# Mutating a nanobody against a CoA-binding protein

The target was a CoA-binding protein from *Veillonella montpellierensis*.

Target sequence: MTIEEALKKDVVWAVLGATPKENKFGFKLYKRLKSYGYEVYPVNPNAEQVDGDICYSTLTDIPKVVDIVNVVVPEQVGVAAMSECEKLGISTVWLQPGADTDAVINAAKERNINVIIDCVLVQLP

Starting nanobody, numbered sequentially along the chain: QVKLEESGGGLVQAGGSLRLSCAASGRTSSIIFMGWFRQTPGKERELVAAINISNGRTHYADSVKGRFTISRDNAKSTVYLQMNSLKPEDTAVYYCAAIEDFDTDDYWGPGTQVTVSS

Computed backbone of the complex, before any changes:
Amino acid sequence: MTIEEALKKDVVWAVLGATPKENKFGFKLYKRLKSYGYEVYPVNPNAEQVDGDICYSTLTDIPKVVDIVNVVVPEQVGVAAMSECEKLGISTVWLQPGADTDAVINAAKERNINVIIDCVLVQLP
Amino acid sequence: QVKLEESGGGLVQAGGSLRLSCAASGRTSSIIFMGWFRQTPGKERELVAAINISNGRTHYADSVKGRFTISRDNAKSTVYLQMNSLKPEDTAVYYCAAIEDFDTDDYWGPGTQVTVSS
Repeated sequence: MTIEEALKKDVVWAVLGATPKENKFGFKLYKRLKSYGYEVYPVNPNAEQVDGDICYSTLTDIPKVVDIVNVVVPEQVGVAAMSECEKLGISTVWLQPGADTDAVINAAKERNINVIIDCVLVQLP
Repeated sequence: QVKLEESGGGLVQAGGSLRLSCAASGRTSSIIFMGWFRQTPGKERELVAAINISNGRTHYADSVKGRFTISRDNAKSTVYLQMNSLKPEDTAVYYCAAIEDFDTDDYWGPGTQVTVSS
């Protein structure tokens, strides 16, 4: 999946690392996708809501098929998420600046997960 | 705590160059990301350039690709933004930001004004 394909309006997103804290990237990424009209689900085990929407503890808990995961979590959490994506059949991840460590990239590649390394805030100004 | 201080802003003619610096002080060893945002009146802050501290990978807004370069000095916890071929639309307050991890609040500098005259 290319960046152009990922930005089509029918693509279903999850933001792994979404947060209710309005100054944080995880909030801004979630809100930006939502404001552009994407179907997007926030994932954070430490939050019940993000921007007034129900937040899920894990990717598995999302009641919809997710096409792409926007990753904005620490390295160890990002690596673990690649195993969860593989189990769920999620074949594309979008690694934000700071989440794009070599360990996360390698974990995705080992599982045949397509990796986009870019920033949603750049692509959706 | 991490403290960020920007320097290098100012007034420059179109086509000119400026180099911004952002010095991080305090507990800097766990910073994973540093970057530059800019804000014009009536708009939200936009990402200009970012660098992953662990592997040096860089990210740029399309509007600045080929003109701006982010770099770092690992020995000093300092990042630089080299801004070449400046245009009047690059006029903004430029903010340095740092992320220590995704569980804490992000750190921001006070901002430095860049003004590009025609």

All structures and binding effects here came from computation, not measurement.

## Candidate 1: D103T and D105Y

Computed binding went down sharply with D103T and D105Y in CDR3. Both aspartates had only grazed the target's K21 and K24, and the mutant could not be placed reliably. Such light contacts explained little, although removing negative charges near lysines may have weakened a longer-range attraction. The starting design remained the reference.

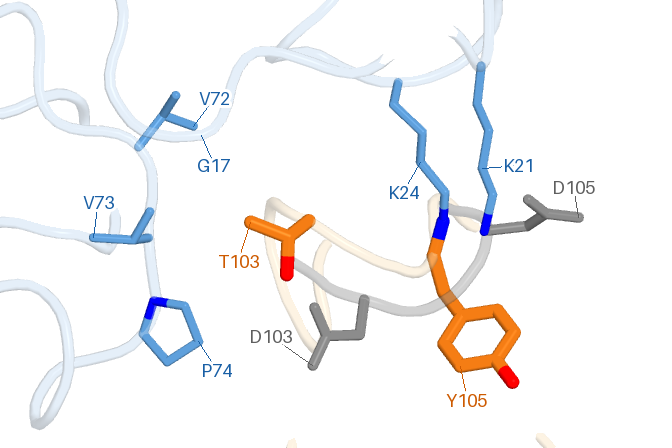
D103T and D105Y are shown near target K21, K24 and P74, with old side chains gray, new ones orange and target residues blue. Only one of the repeated predictions is pictured each time, with dashes for its possible hydrogen bonds; the text follows the consensus of the predictions, so the two can differ.

## Candidate 2: F33M and N52S

Together, F33M in CDR1 and N52S in CDR2 were expected to enhance affinity greatly. Methionine lay against target F25 and P97, as phenylalanine had. Serine kept the asparagine's hydrogen bond to target D100, while also touching P97 and bonding to the G98 backbone, perhaps because a shorter side chain let the loop settle closer.

Among other shifts, binder N55 gained a hydrogen bond to target D100, binder H59 lost its own, and binder E44 lost its salt bridge to target R32. Neither mutation could be credited alone, and both entered the new reference.

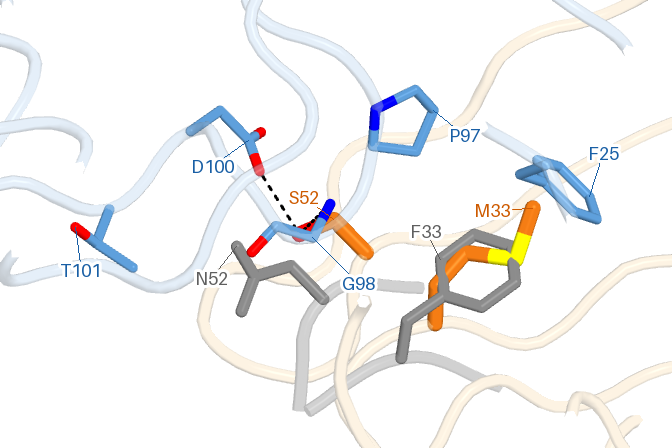
N52S and F33M are shown with target F25, P97, G98 and D100.

## Candidate 3: F102L and D106S

The CDR3 pair F102L and D106S sent computed binding far down. In the reference, F102 rested against target V72, V73, G98 and A99, while D106 touched target K24 and hydrogen-bonded to the F25 backbone. No dependable complex emerged for the mutant. Leucine may have covered that nonpolar patch less well than a flat ring, but its effect could not be separated from the serine's.

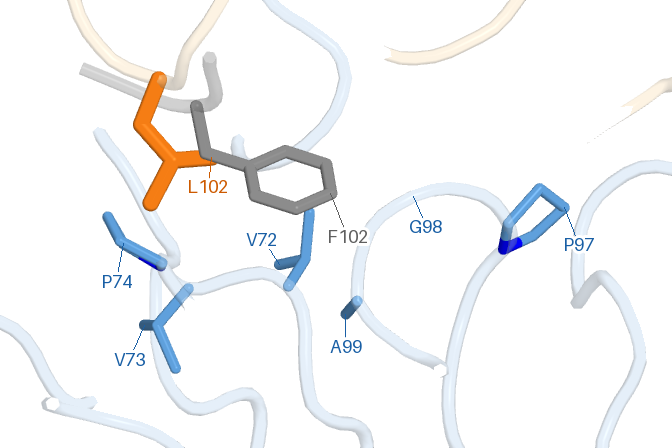
F102L is shown beside target V72, V73, P74, G98 and A99.

## Candidate 4: I32V, S52D and D103V

A large reduction in affinity was expected from I32V, S52D and D103V. Binder position 32 still touched target G98, and position 103 traded a backbone hydrogen bond to target K24 for contact with P74. The new aspartate kept the bond to the G98 backbone but brought negative charge beside target D100, whose backbone lost its bond with binder N55. Repulsion was therefore a plausible contributor.

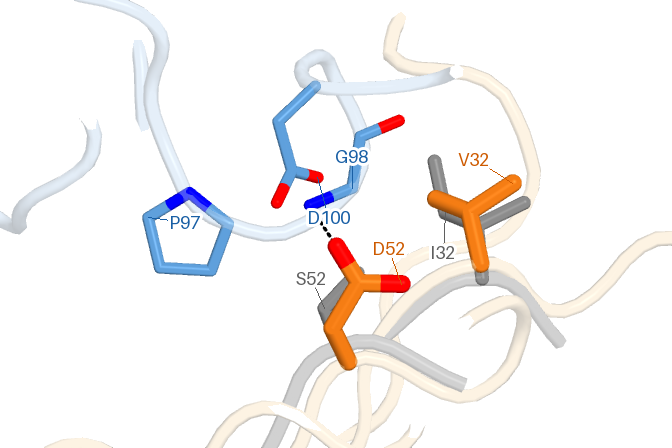
S52D and I32V are shown with target P97, G98 and D100.

## Candidate 5: S52Y and D105M

With S52Y and D105M, computed binding went down steeply, and the binder's placement became uncertain. Binder D105 had only brushed target K24, whereas S52 had nestled among target P97, G98 and D100. A tyrosine ring probably needed more room than that site offered, though the lost charge at 105 could also have mattered.

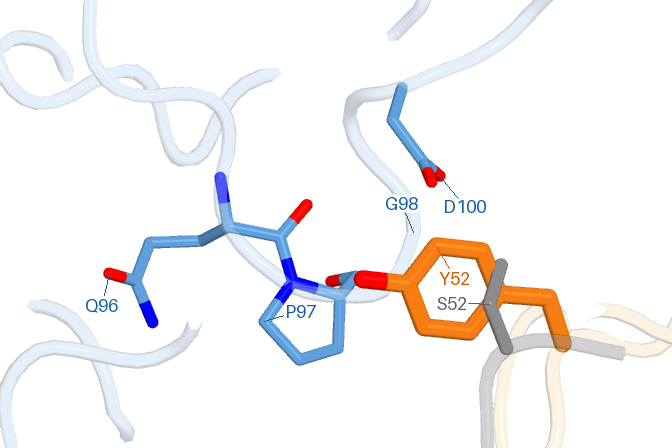
S52Y is shown next to target Q96, P97, G98 and D100.

## Candidate 6: D103E and T104S

D103E and T104S left computed binding essentially unchanged. Both binder positions kept their backbone hydrogen bonds to target K24, and the longer glutamate also reached target P74. Main-chain bonds can survive a change of side chain, which may explain the tolerance for these conservative swaps. Neither was carried forward.

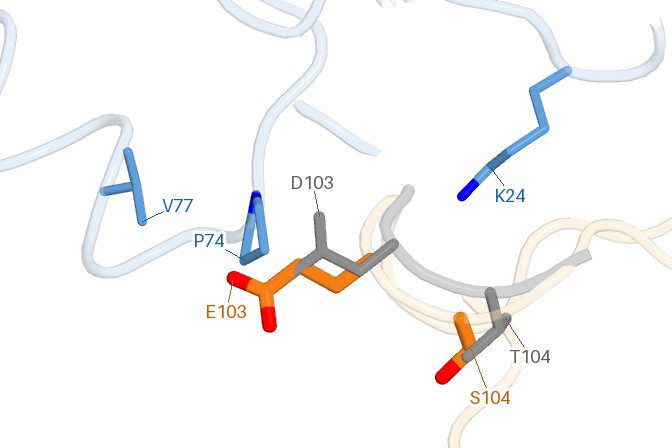
D103E and T104S are shown with target K24, P74 and V77.

## Candidate 7: I99V and D106M

Computed binding went up with I99V and D106M in CDR3. Valine preserved the isoleucine's contact with target F25. Where D106 had touched target K24 and bonded to the F25 backbone, M106 lay along K24, F25 and K28 and formed a main-chain hydrogen bond with the backbone of target N23. Lysines have long hydrocarbon stems, so this charged surface plausibly suited a flexible, nonpolar side chain.

Binder F102 also gained contact with target F25, and binder D105 with N23, while T104 lost its backbone bond to target K24. Both mutations joined the reference, their separate contributions unknown.

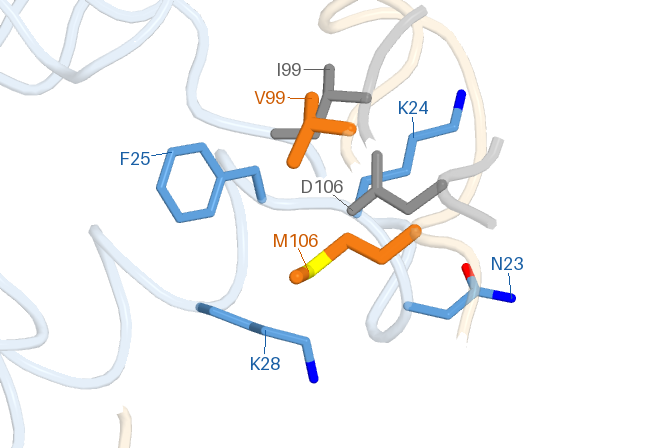
D106M and I99V are shown against target N23, K24, F25 and K28.

## Candidate 8: S52Y and T104R

Combining S52Y with T104R was expected to reduce affinity severely, and gave no trustworthy arrangement of the complex. Tyrosine again replaced the serine that bonded to target G98 and D100, possibly crowding them. Binder T104 had by then only skimmed target K24, but an arginine there could have been repelled by the lysine.

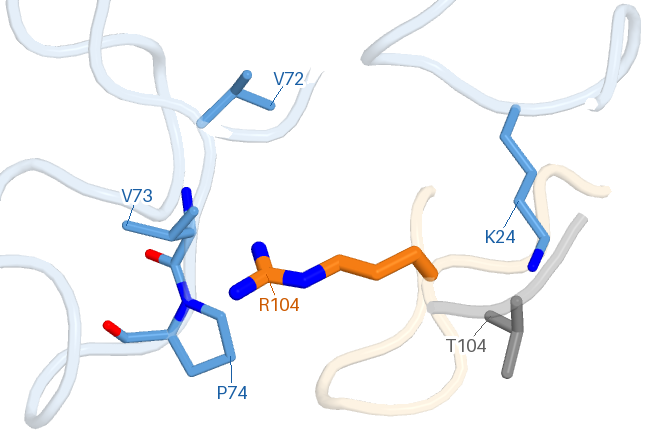
T104R is shown near target K24, V72, V73 and P74, with the variant laid onto the earlier design's pose.

## Candidate 9: S52R and N55D

S52R and N55D, both in CDR2, drove computed binding down heavily. In the reference, S52 and N55 each hydrogen-bonded to target D100. The mutant's position was unresolved, so its contacts were unknown. Arginine can pair with aspartate but may have been too long here, while D55 lacked the asparagine's side-chain donor and carried the same charge as D100.

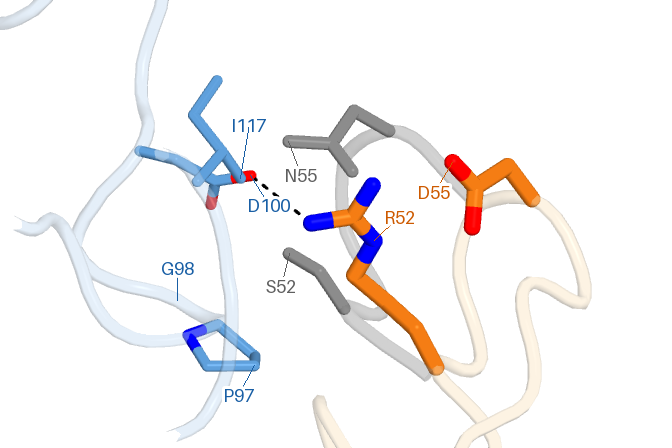
S52R and N55D are shown with target P97, G98, D100 and I117.

## Candidate 10: S52I and N55D

When S52I accompanied N55D, computed binding also went far down, and no reliable complex was found. Branched, nonpolar isoleucine had no hydroxyl to offer target G98 or D100. Because this candidate shared N55D with the previous one, neither loss could be assigned to binder position 52 alone.

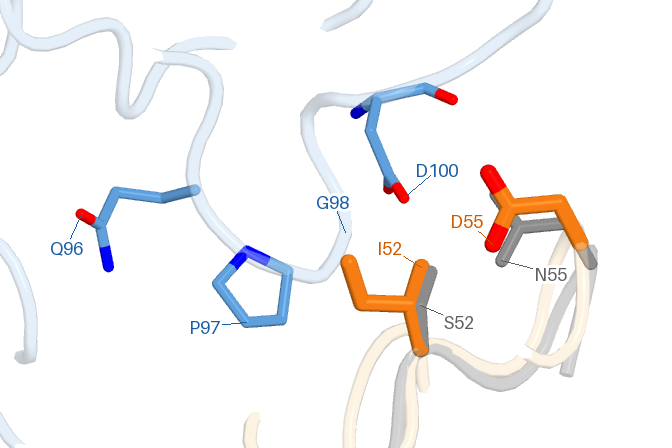
S52I and N55D are shown near target P97, G98 and D100, with the variant superimposed on the earlier design's pose.

## Candidate 11: I32L, V99L and F102Y

The trio I32L, V99L and F102Y was expected to reduce affinity greatly. The leucines preserved their predecessors' contacts, L32 with target G98 and L99 with F25. Y102, however, made no lasting contact, whereas phenylalanine had touched target F25, V72, V73, G98 and A99. Binder M106 also lost its backbone bond with target N23. Burying a hydroxyl without a partner is costly, which could explain why tyrosine left this largely nonpolar patch.

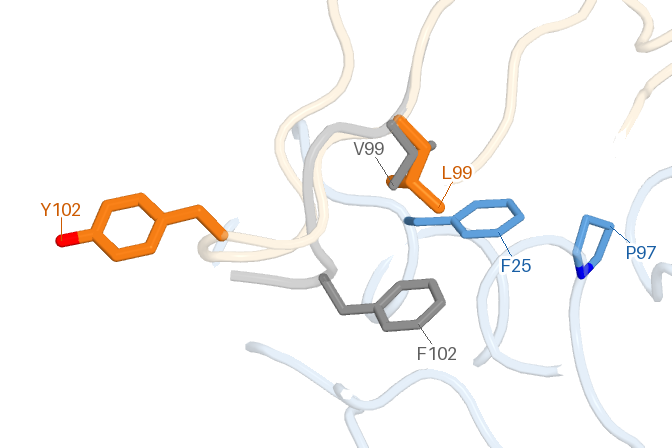
F102Y and V99L are shown with target F25 and P97, with the old binder laid onto the new pose.

## Candidate 12: I32D and H59V

Computed binding went down with I32D and H59V. Binder D32 still touched target G98. Binder V59 kept the histidine's contacts with target P97 and D118 but exchanged I117 for V122, and binder R57 gained a salt bridge to target D102. These contacts did not clearly account for the decline.

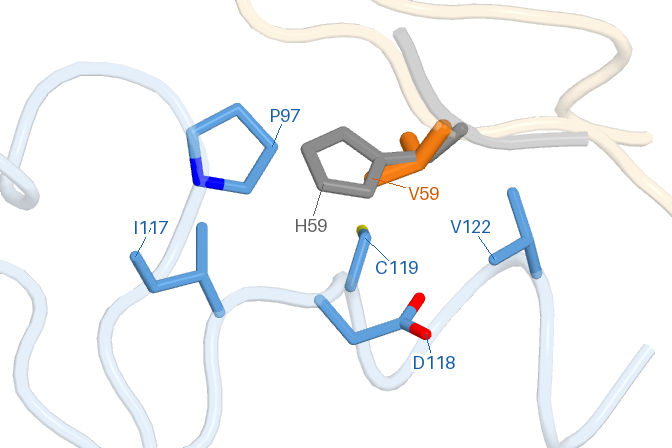
H59V is shown among target P97, I117, D118 and V122.

## Candidate 13: S52N and T104S

From S52N and T104S, a large reduction in affinity was expected. The restored asparagine bonded to target D100 but lost the serine's contacts with P97 and G98, and binder N55 and R57 lost their bonds to the D100 backbone. S104 grazed target K24 just as threonine had. Since T104S had been tolerated in candidate 6, the extra bulk at 52 was the likelier cause.

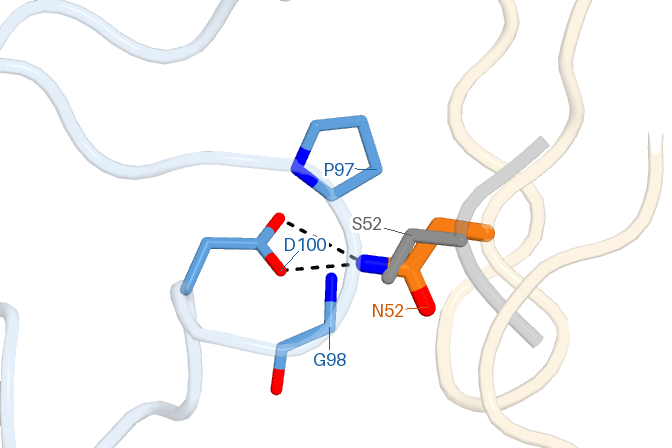
S52N is shown beside target P97, G98 and D100.

## Candidate 14: S52D and F102Y

Pairing S52D with F102Y took computed binding down sharply. Binder D52 retained contact with target P97 and the bond to the G98 backbone, but faced D100 with a like charge instead of a hydrogen bond. Y102 gave up the phenylalanine's contacts and merely brushed target P74. Both changes echoed earlier candidates, and either could have contributed.

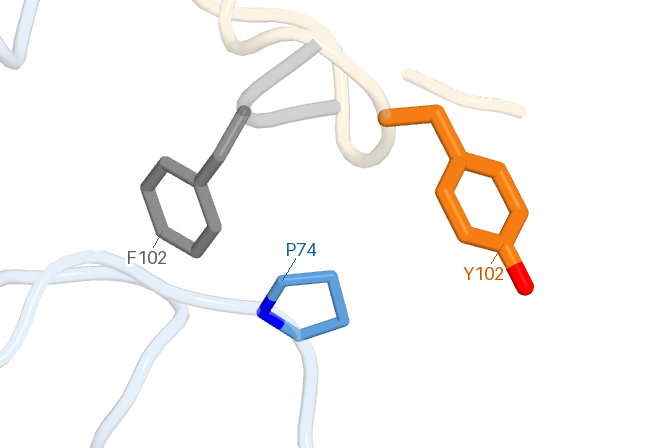
F102Y is shown near target P74, with the old binder superimposed on the new pose.

## Candidate 15: S54G, N55S and E100V

S54G, N55S and E100V were together expected to enhance affinity. Binder positions 54 and 100 had no persistent contact with the target before or after. S55 kept a hydrogen bond to target D100 but lacked the asparagine's bond to its backbone. The contacts thus did not explain the gain, although glycine may have eased the CDR2 turn. All three mutations were carried forward.

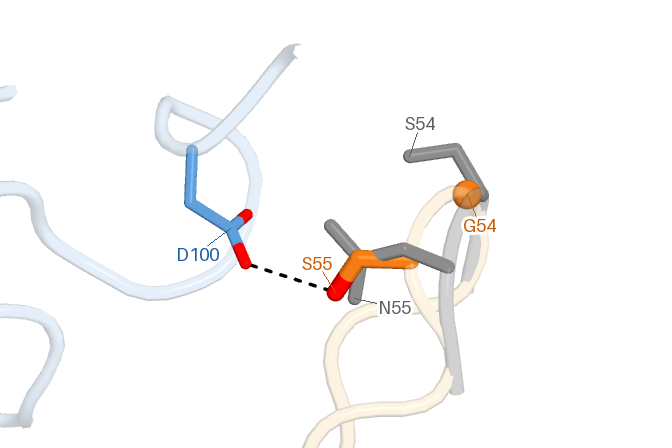
N55S and S54G are shown with target D100.

## The final design: F33M, N52S, S54G, N55S, I99V, E100V and D106M

Candidate 15 was the best design overall, with computed binding far above that of the starting nanobody.

Final sequence: QVKLEESGGGLVQAGGSLRLSCAASGRTSSIIMMGWFRQTPGKERELVAAISIGSGRTHYADSVKGRFTISRDNAKSTVYLQMNSLKPEDTAVYYCAAVVDFDTDMYWGPGTQVTVSS

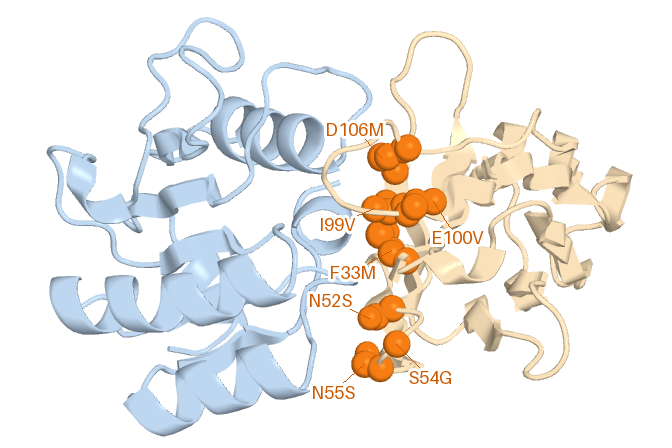
The whole final complex is shown with the target pale blue, the binder pale orange and the side chains that differ from the start as orange spheres.

## What this target wanted from a binder

Around target P97, G98 and D100, the predictions favored small, neutral hydrogen-bond donors at binder positions 52 and 55. Binder R57 supported them with a salt bridge to D100, and H59 lay against target P97, I117 and D118.

Elsewhere they favored nonpolar side chains: binder M33 and V99 against target F25, phenylalanine at 102 on the patch around target V72 and V73, and methionine at 106 along target K24, F25 and K28. Binder I32 covered target G98, while the unmutated framework residues F37 and L47 met target L121.

Because mutations always came in groups, the warnings remained inferences. The predictions argued against removing both acidic residues at binder 103 and 105, and against replacing F102 with leucine or tyrosine. Most consistently, they disfavored negative charge beside target D100 and side chains larger than serine at binder position 52.